The target is a eukaryotic ubiquitin-like domain-containing protein.

Target sequence: MFPIFVKTLTGETLTIDVCADYDVEYIKEVIEEKLGIFVEQQRLIWAGREIFYGTICSQNIAKESTLHVIFRFRGGD

Starting antibody Fv, numbered sequentially along each chain: VH: EVQLVQSGGDLVQPGGSLRLSCAVSGFTFDSSLDTWVRQAPGRGLEWVSLIGSDGSTNYADSVKGRFTISRDNSKNTLYLQMNSLRVEDTAVYYCARLDVDYRTGDYRAYWGQGTLVTVSS VL: DIQMTQSPSALSASVGDRVTITCQASQDVFSLLNWYQQKPGKAPKLLIYDADILHTGVPSRFSGGGSGTDFTFTISSLQPEDIATYYCHQIWDSSWTFGQGTKVELK

Predicted starting complex, target first:
Amino acid sequence: MFPIFVKTLTGETLTIDVCADYDVEYIKEVIEEKLGIFVEQQRLIWAGREIFYGTICSQNIAKESTLHVIFRFRGGD
Amino acid sequence: EVQLVQSGGDLVQPGGSLRLSCAVSGFTFDSSLDTWVRQAPGRGLEWVSLIGSDGSTNYADSVKGRFTISRDNSKNTLYLQMNSLRVEDTAVYYCARLDVDYRTGDYRAYWGQGTLVTVSS
Amino acid sequence: DIQMTQSPSALSASVGDRVTITCQASQDVFSLLNWYQQKPGKAPKLLIYDADILHTGVPSRFSGGGSGTDFTFTISSLQPEDIATYYCHQIWDSSWTFGQGTKVELK
């Protein structure tokens, strides 16, 4: 296991421990546990692009990499 | 109701210093980022600086090394220390806060009323 | 820094007209693009956030669209109180750049 970092729009940083063979969906599941934001509202950005699938390894996410998460909330009235 | 009340604008000479304040009142959400934006007379909006919820800071190139953003959480007040002021720093300065409520997904921006800084001999 | 280019820089329209303003980013900003309205002597007012989400209390005649680098802002039926300058603003990277603004005037 090794740490990676996920940074929010407002500057909050989460540390998430991962293995290379974990699905990137695991990152969204940890974010939901920590922040209460549903997985389907999360958009992960890595290396300048949104990622949707694959493993930590297949996405070339190394130890202490920093990802970004954007939240897409449905507004309305 | 969240309100941002600004103070500290003044007329100063080139090379002078000034500290702007922005007092935040009312309820805020789980995570916030604070920023300063300026507008020279007859010109558009120009971003100046920000401070993230983690305390990280960033600055526009035009002010880097001369301006310092800071926040006093005990007073819920945002500051902009402006040193080595130049005529081109003349503008109305706005503070703003970006809030996120993780429970509801609310995403809001709040702006102060603006304060004039004039740099002139 | 990410450059934000608005078009047009100014326009004139009549009450009831459909008004469209575009904003182009020099790099991908995903959906992190806001639209502001500013009237003379007033602070900017947030109208649209996250490219297409209407801020609370904003009339439904305002709308936004686009993602990545190309964004639009629309007033479906211009009202006299909509005379203002409109700005796009990216909040993806720490440079937080604004477009140069679009002044909307009544014909």
């Amino acid at each position: 296991m090794f740490p990676i970092f996920v940074k929010t729009l407002t500057g909050e940083t989460l540390t998430i421990d991962v293995c290379a063979d974990y699905d990137v969906e695991y990152i969204k599941e940890v974010i939901e546990e920590k922040l209460g934001i549903f997985v389907e509202q999360q958009r992960l950005i890595w290396a300048g692009r949104e990622i949707f699938y694959g493993t930590i390894c297949s996405q070339n996410i190394a130890k202490e990499s920093t990802l970004h998460v954007i939240f897409r909330f449905r507004g309305g009235d | 109701e969240v309100q941002l009340v600004q103070s500290g604008g003044d007329l100063v000479q080139p090379g002078g210093s000034l500290r702007l304040s922005c007092a935040v009142s009312g309820f805020t959400f789980d995570s916030s980022l604070d920023t300063w934006v300026r507008q020279a007379p007859g010109r558009g909006l120009e971003w100046v600086s920000l401070i993230g919820s983690d305390g990280s800071t960033n600055y526009a190139d035009s002010v880097k090394g001369r301006f310092t953003i800071s926040r006093d959480n005990s007073k819920n007040t945002l500051y902009l220390q402006m040193n080595s002021l130049r005529v081109e720093d003349t503008a109305v300065y706005y503070c703003a806060r970006l809030d996120v409520d993780y429970r509801t997904g609310d995403y809001r921006a709040y702006w102060g009323q603006g304060t004039l800084v004039t740099v002139s001999s | 820094d990410i450059q934000m280019t608005q078009s047009p820089s100014a326009l004139s329209a009549s009450v009831g007209d459909r008004v469209t303003i575009t904003c182009q980013a020099s790099q991908d900003v995903f959906s992190l693009l806001n639209w502001y309205q500013q009237k003379p002597g007033k602070a900017p007012k947030l109208l649209i956030y996250d490219a297409d989400i209407l801020h609370t209390g904003v009339p439904s005649r305002f709308s936004g669209g686009g993602s990545g680098t190309d964004f639009t802002f629309t007033i479906s039926s211009l009202q006299p109180e909509d005379i203002a300058t409109y700005y796009c603003h990216q909040i993806w990277d720490s440079s937080w750049t604004f477009g140069q603004g679009t002044k909307v005037e009544l014909k």

All structures and outcomes here are computed predictions, not measurements.

The first mutant combines heavy-chain L98I and Y107F with light-chain D50S. L98 and Y107 rest on target L9, while D50 forms a salt bridge with target R72. Should these substitutions be adopted, the target is predicted to be held about equally tightly, so the starting design remains the current lead. Both L9 contacts fade and the salt bridge goes, though S50 keeps a backbone hydrogen bond to R72. New contacts, including a hydrogen bond from heavy-chain Y102 to target T8, may compensate.

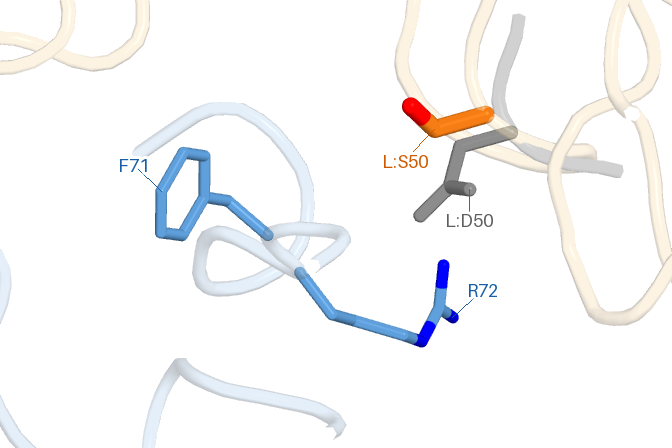
Light-chain D50S beside target F71 and R72, with the old side chain gray, the new one orange and the target's residues blue. The close-ups each come from a single predicted structure, whose polar contacts are dashed; some don't hold up in repeat predictions, and the text doesn't count them.

Light-chain F30S and S31W alter CDR-L1, where F30 covers target I45, G48, R49 and I70 and S31 hydrogen-bonds to target R43. Relative to the current lead, the pair makes the predicted interaction far weaker. No reliable bound structure emerges. Serine may leave the hydrophobic patch uncovered, or tryptophan may crowd its neighbors.

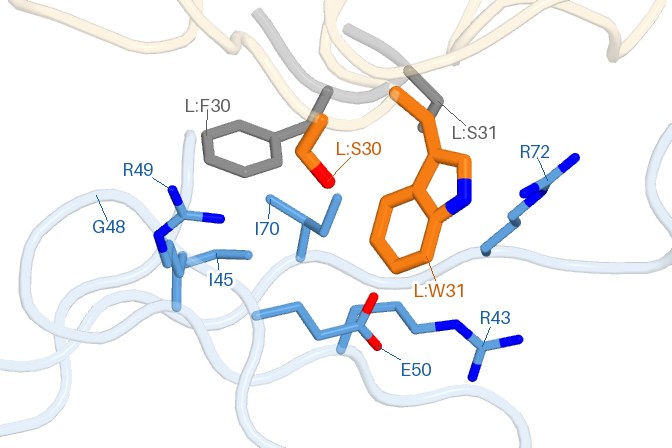
Light-chain F30S and S31W near target R43, I45 and I70.

Heavy-chain L33Y and L98M come with light-chain D50T, replacing residues that contact target T10, L9 and R72, respectively. The modelled grip on the target loosens sharply. The antibody cannot be placed with confidence, so the cause is uncertain, although a tyrosine ring may be too large beside T10.

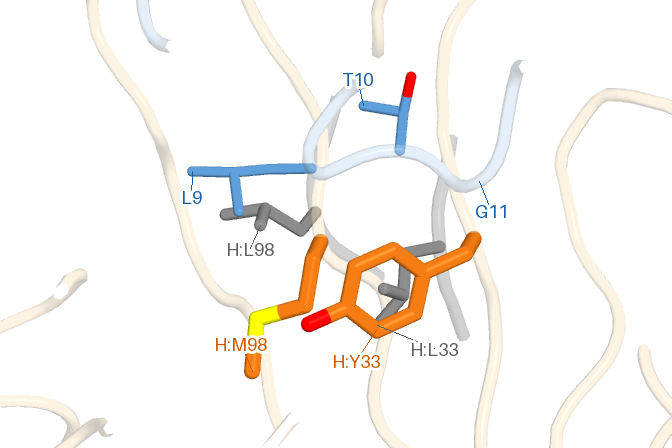
Heavy-chain L33Y and L98M near target L9, T10 and G11.

Heavy-chain S31Q changes a serine hydrogen-bonded to target T10, and heavy-chain Y102H changes a ring lying against target L35, I37 and F71. Predicted binding suffers badly, again without a trustworthy complex. The smaller, more polar histidine may suit that nonpolar surface poorly, but the longer glutamine could also be responsible.

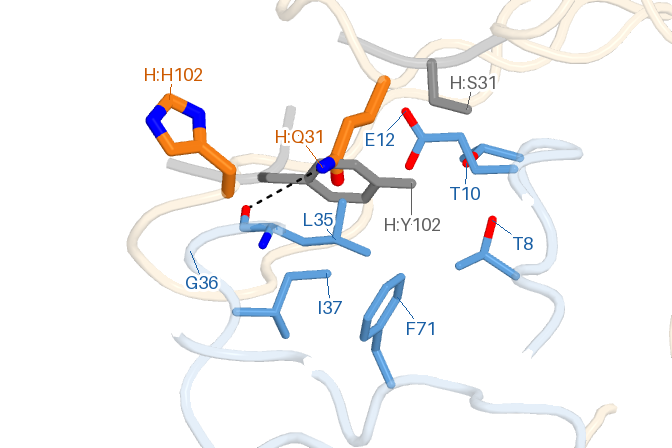
Heavy-chain Y102H and S31Q with target T10, L35, I37 and F71.

Heavy-chain G105M and D106S sit in CDR-H3, where G105 only grazes target F73 and D106 has no lasting contact. With both adopted, the target is expected to be held far more tightly, and this mutant becomes the current lead. M105 nestles among target I37, Q41, F71, F73 and R74, and forms a backbone hydrogen bond with R74. Its flexible, nonpolar side chain probably fills space that glycine left empty, while S106 removes a negative charge near the target's acidic C-terminus. Heavy-chain Y107 and light-chain Y49 now meet F73, and the gain comes despite light-chain D50 and D52 losing their salt bridges to target R72.

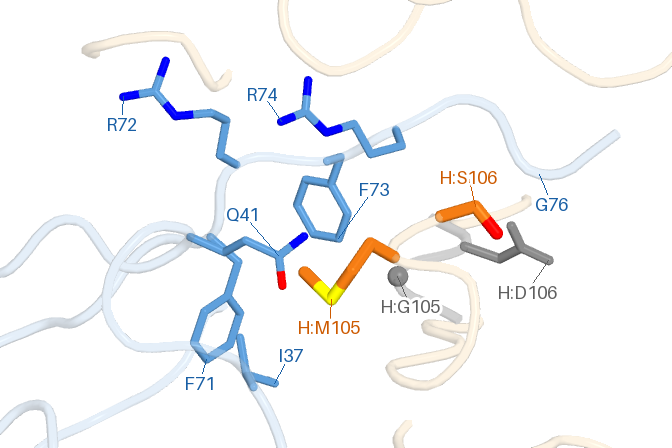
Heavy-chain G105M and D106S with target I37, Q41, F71, F73 and R74.

Heavy-chain D101S, Y107L and A109V come next. Of the old residues, only Y107 steadily touches the target, at F73. Together they make the computed interaction stronger, and all are carried forward in the current lead. L107 still lies against F73, while S101 and V109 stay clear of the target. The contacts do not explain the gain, which might reflect a better-shaped loop.

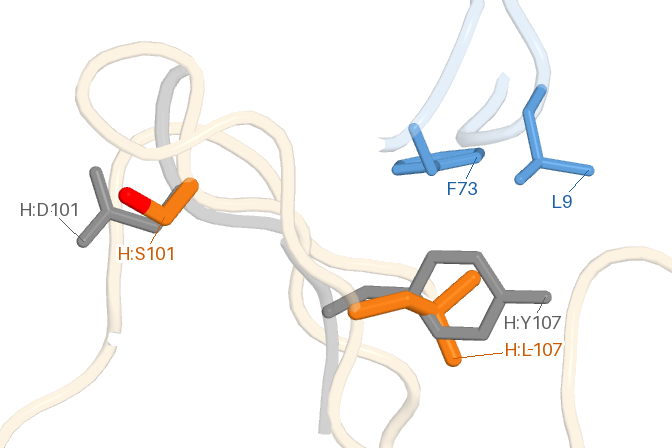
Heavy-chain Y107L and D101S near target L9 and F73.

Heavy-chain S56Y and L107K are joined by light-chain Y49N. S56 brushes target K7 and G11, while L107 and the framework residue Y49 flank target F73. The predicted grip loosens greatly. K107 still reaches F73, but N49 does not, and heavy-chain M105 loses target F71. Charged and polar side chains probably make poorer surroundings for the F73 ring.

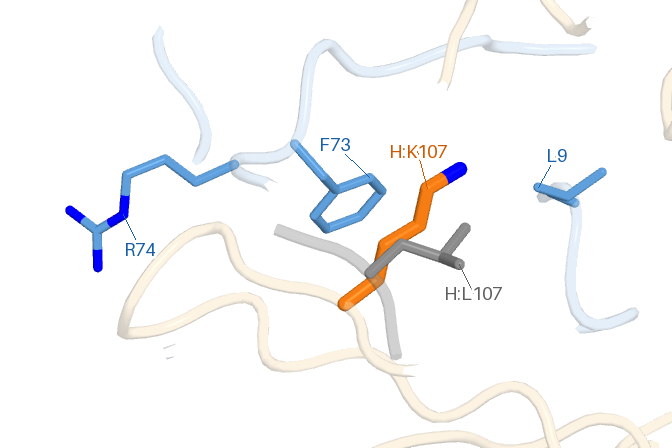
Heavy-chain L107K with target L9, F73 and R74.

Heavy-chain S32Y and G52R replace residues that just reach the target's T10–G11 turn, and light-chain L32A shortens a side chain resting on target I70. Modelled binding suffers severely. R52 presses on the turn and Y32 adds little, while A32 trades I70 for target L9. A salt bridge between heavy-chain R108 and target D77 also disappears. Lost cover over I70 may contribute, though no substitution is tested alone.

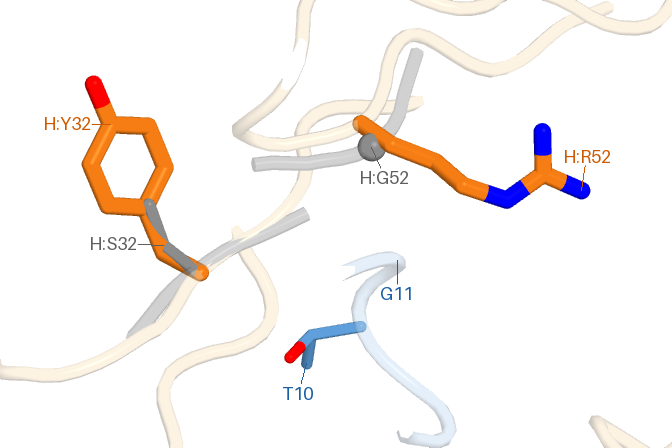
Heavy-chain G52R and S32Y beside target T10 and G11.

Heavy-chain Y102D accompanies light-chain S31I and I91P. In the current lead, Y102 hydrogen-bonds to target E12 as well as covering L35, I37 and F71; light-chain S31 skims target R43, and I91 contacts target L9. Should the three be adopted, the target is predicted to be held far more weakly. No dependable binding arrangement is found. Aspartate would bring negative charge to a nonpolar patch near E12, and proline could distort CDR-L3.

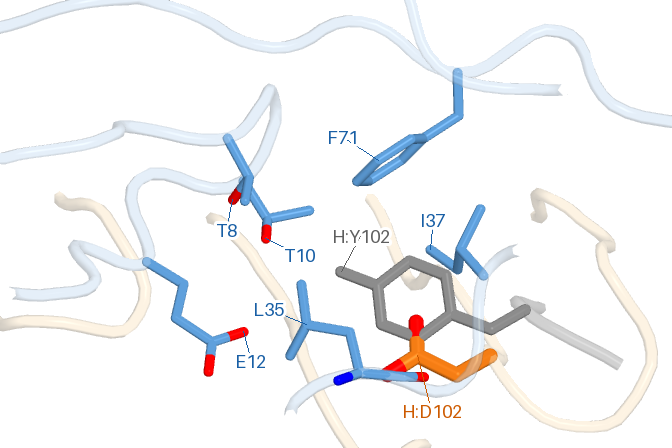
Heavy-chain Y102D with target E12, L35, I37 and F71.

Heavy-chain G52N, beside the target's T10–G11 turn, is combined with the heavy-chain reversions M105G and S106D. M105 occupies the site between target I37 and F73, and S106 hydrogen-bonds to target D77. Against the current lead, the computed interaction is weaker. N52 settles on the turn and G105 makes backbone hydrogen bonds to target R74 and G75, but the methionine packing is gone. Heavy-chain D106 and R108 both fail to engage D77, plausibly because the two aspartates repel each other.

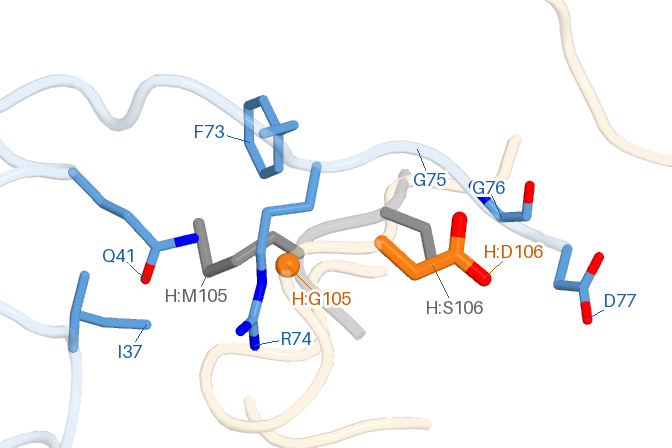
Heavy-chain M105G and S106D with target I37, F73, R74 and D77.

Light-chain Y49L and I53F change two residues that lie against target F73, with I53 also reaching target R74. The modelled grip loosens. L49 makes only glancing contact, and F53 shifts to target R74 and G75. Both replacements are hydrophobic, which suggests that shape also matters around F73.

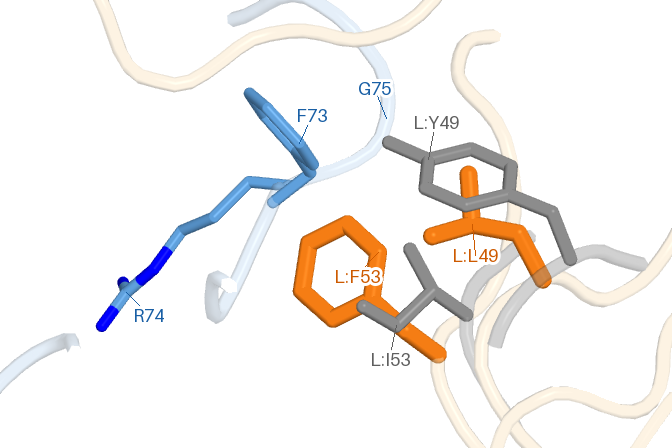
Light-chain I53F and Y49L with target F73, R74 and G75.

Heavy-chain V100R and S106Y are paired with light-chain L32I. V100 bridges target T10 and F73, S106 bonds to target D77, and L32 touches target I70. Predicted binding suffers heavily. R100 keeps both neighbors and I32 retains I70, but Y106 lies along target R74 and G76, and the links to D77 from heavy-chain positions 106 and 108 vanish. That loss, or a charge crowded against F73, may be to blame.

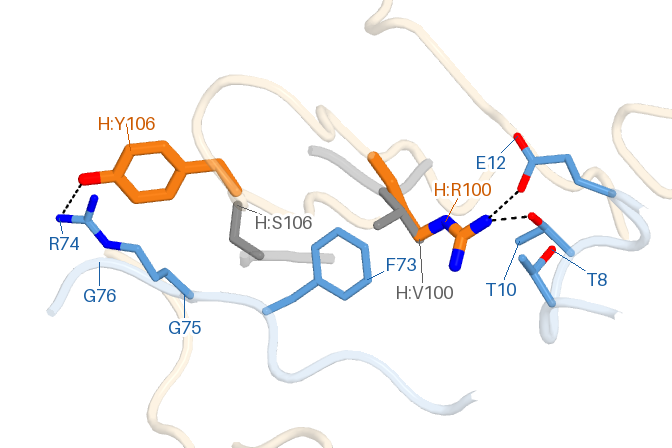
Heavy-chain V100R and S106Y with target T10, F73, R74 and G76.

Heavy-chain L33I and L107K replace the leucines on target T10 and F73, respectively. With this pair, the target is expected to be held more weakly. Both contacts survive, yet heavy-chain M105 loses target F71 and light-chain D50 loses F73. The same losses appear in the earlier K107 mutant, hinting that lysine unsettles this cluster, though I33 may share the cost.

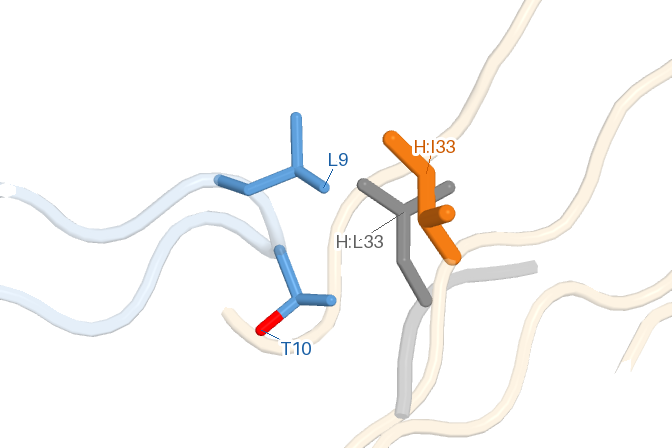
Heavy-chain L33I beside target L9 and T10.

Heavy-chain S32M changes a residue that scarcely meets target T10, and light-chain D28N changes one with no stable contact. They leave the predicted interaction neither clearly stronger nor weaker, and the current lead stays. M32 still only brushes T10, and N28 grazes target G48. Both positions seem peripheral enough to accept these side chains.

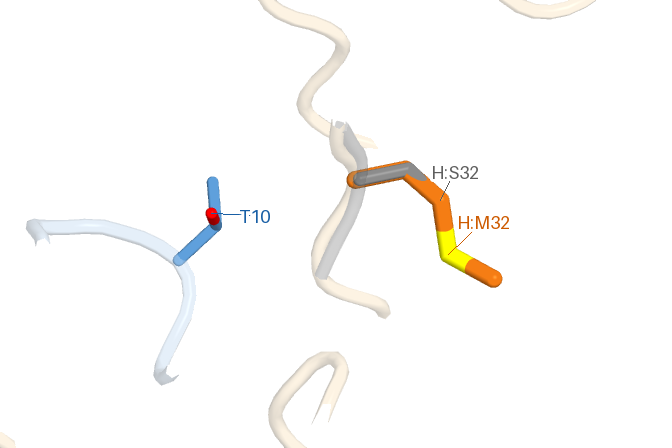
Heavy-chain S32M beside target T10.

Heavy-chain G52Y and Y102W enlarge the glycine near target T10 and G11 and the tyrosine spanning target E12, L35, I37 and F71. The computed grip neither tightens nor loosens appreciably, so neither substitution is kept. Y52 lies against the turn, while W102 keeps I37 and F71 but gives up L35 and the E12 hydrogen bond. A large aromatic ring appears acceptable at 102, although Y52 could be offsetting a loss. Bulk alone at 52 seems unlikely to explain the earlier R52 and N52 results.

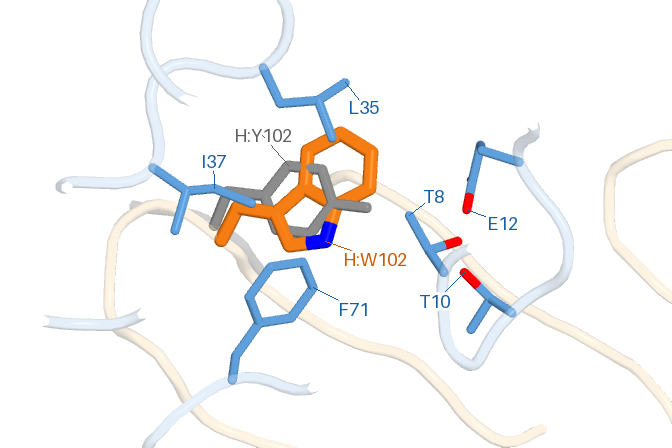
Heavy-chain Y102W with target E12, L35, I37 and F71.

Heavy-chain S53T comes with light-chain I53R and W92G. S53 hydrogen-bonds to the backbone of target T10 and E12, I53 contacts target F73 and R74, and W92 covers target I45, H68 and I70. Modelled binding suffers greatly. T53 keeps its bonds to T10 but not E12, R53 adds one to the F73 backbone, and G92 loses all steady contact. Removing the broad tryptophan ring is a likely cost, and R53 also puts positive charge beside R74.

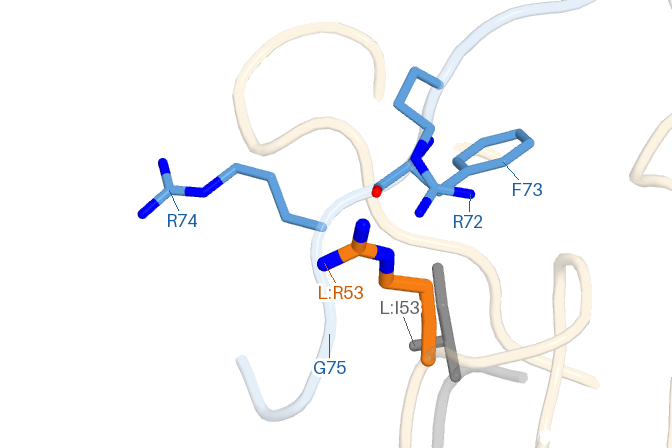
Light-chain I53R with target R72, F73, R74 and G75.

The best design overall carries heavy-chain D101S, G105M, D106S, Y107L and A109V, all in CDR-H3. It is predicted to bind far better than the starting antibody, with a confidently modelled interface.

Its sequence: VH: EVQLVQSGGDLVQPGGSLRLSCAVSGFTFDSSLDTWVRQAPGRGLEWVSLIGSDGSTNYADSVKGRFTISRDNSKNTLYLQMNSLRVEDTAVYYCARLDVSYRTMSLRVYWGQGTLVTVSS VL: DIQMTQSPSALSASVGDRVTITCQASQDVFSLLNWYQQKPGKAPKLLIYDADILHTGVPSRFSGGGSGTDFTFTISSLQPEDIATYYCHQIWDSSWTFGQGTKVELK

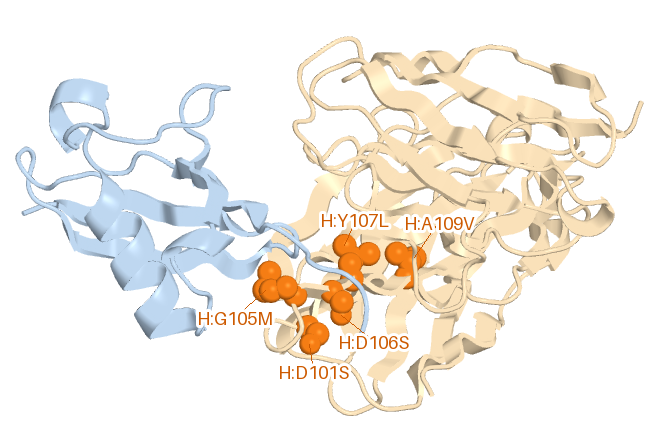
The whole final complex, with the target pale blue, the antibody pale orange and the side chains that differ from the start as orange spheres.

The predictions favor a snug, largely nonpolar enclosure around target I37, F71 and F73. It draws on methionine at heavy-chain 105, a large aromatic at 102, and valine and leucine at 100 and 107, supported by light-chain Y49 and I53. Target D77 appears best served by a small, neutral hydrogen-bond donor at heavy-chain 106 together with R108.

Elsewhere, the predictions favor keeping the small heavy-chain serines 31 and 53, along with L33, at target T10. Light-chain F30 and W92 supply aromatic cover for target I45 and I70, while L32 and I91 add aliphatic contacts with I70 and L9. Salt bridges to target R72 seem dispensable. Since every mutant changes several residues, individual roles remain inferences, but the predictions argue against new charges beside F73, aspartate at heavy-chain 102 or 106, and shrinking the rings that cover the target's hydrophobic patches.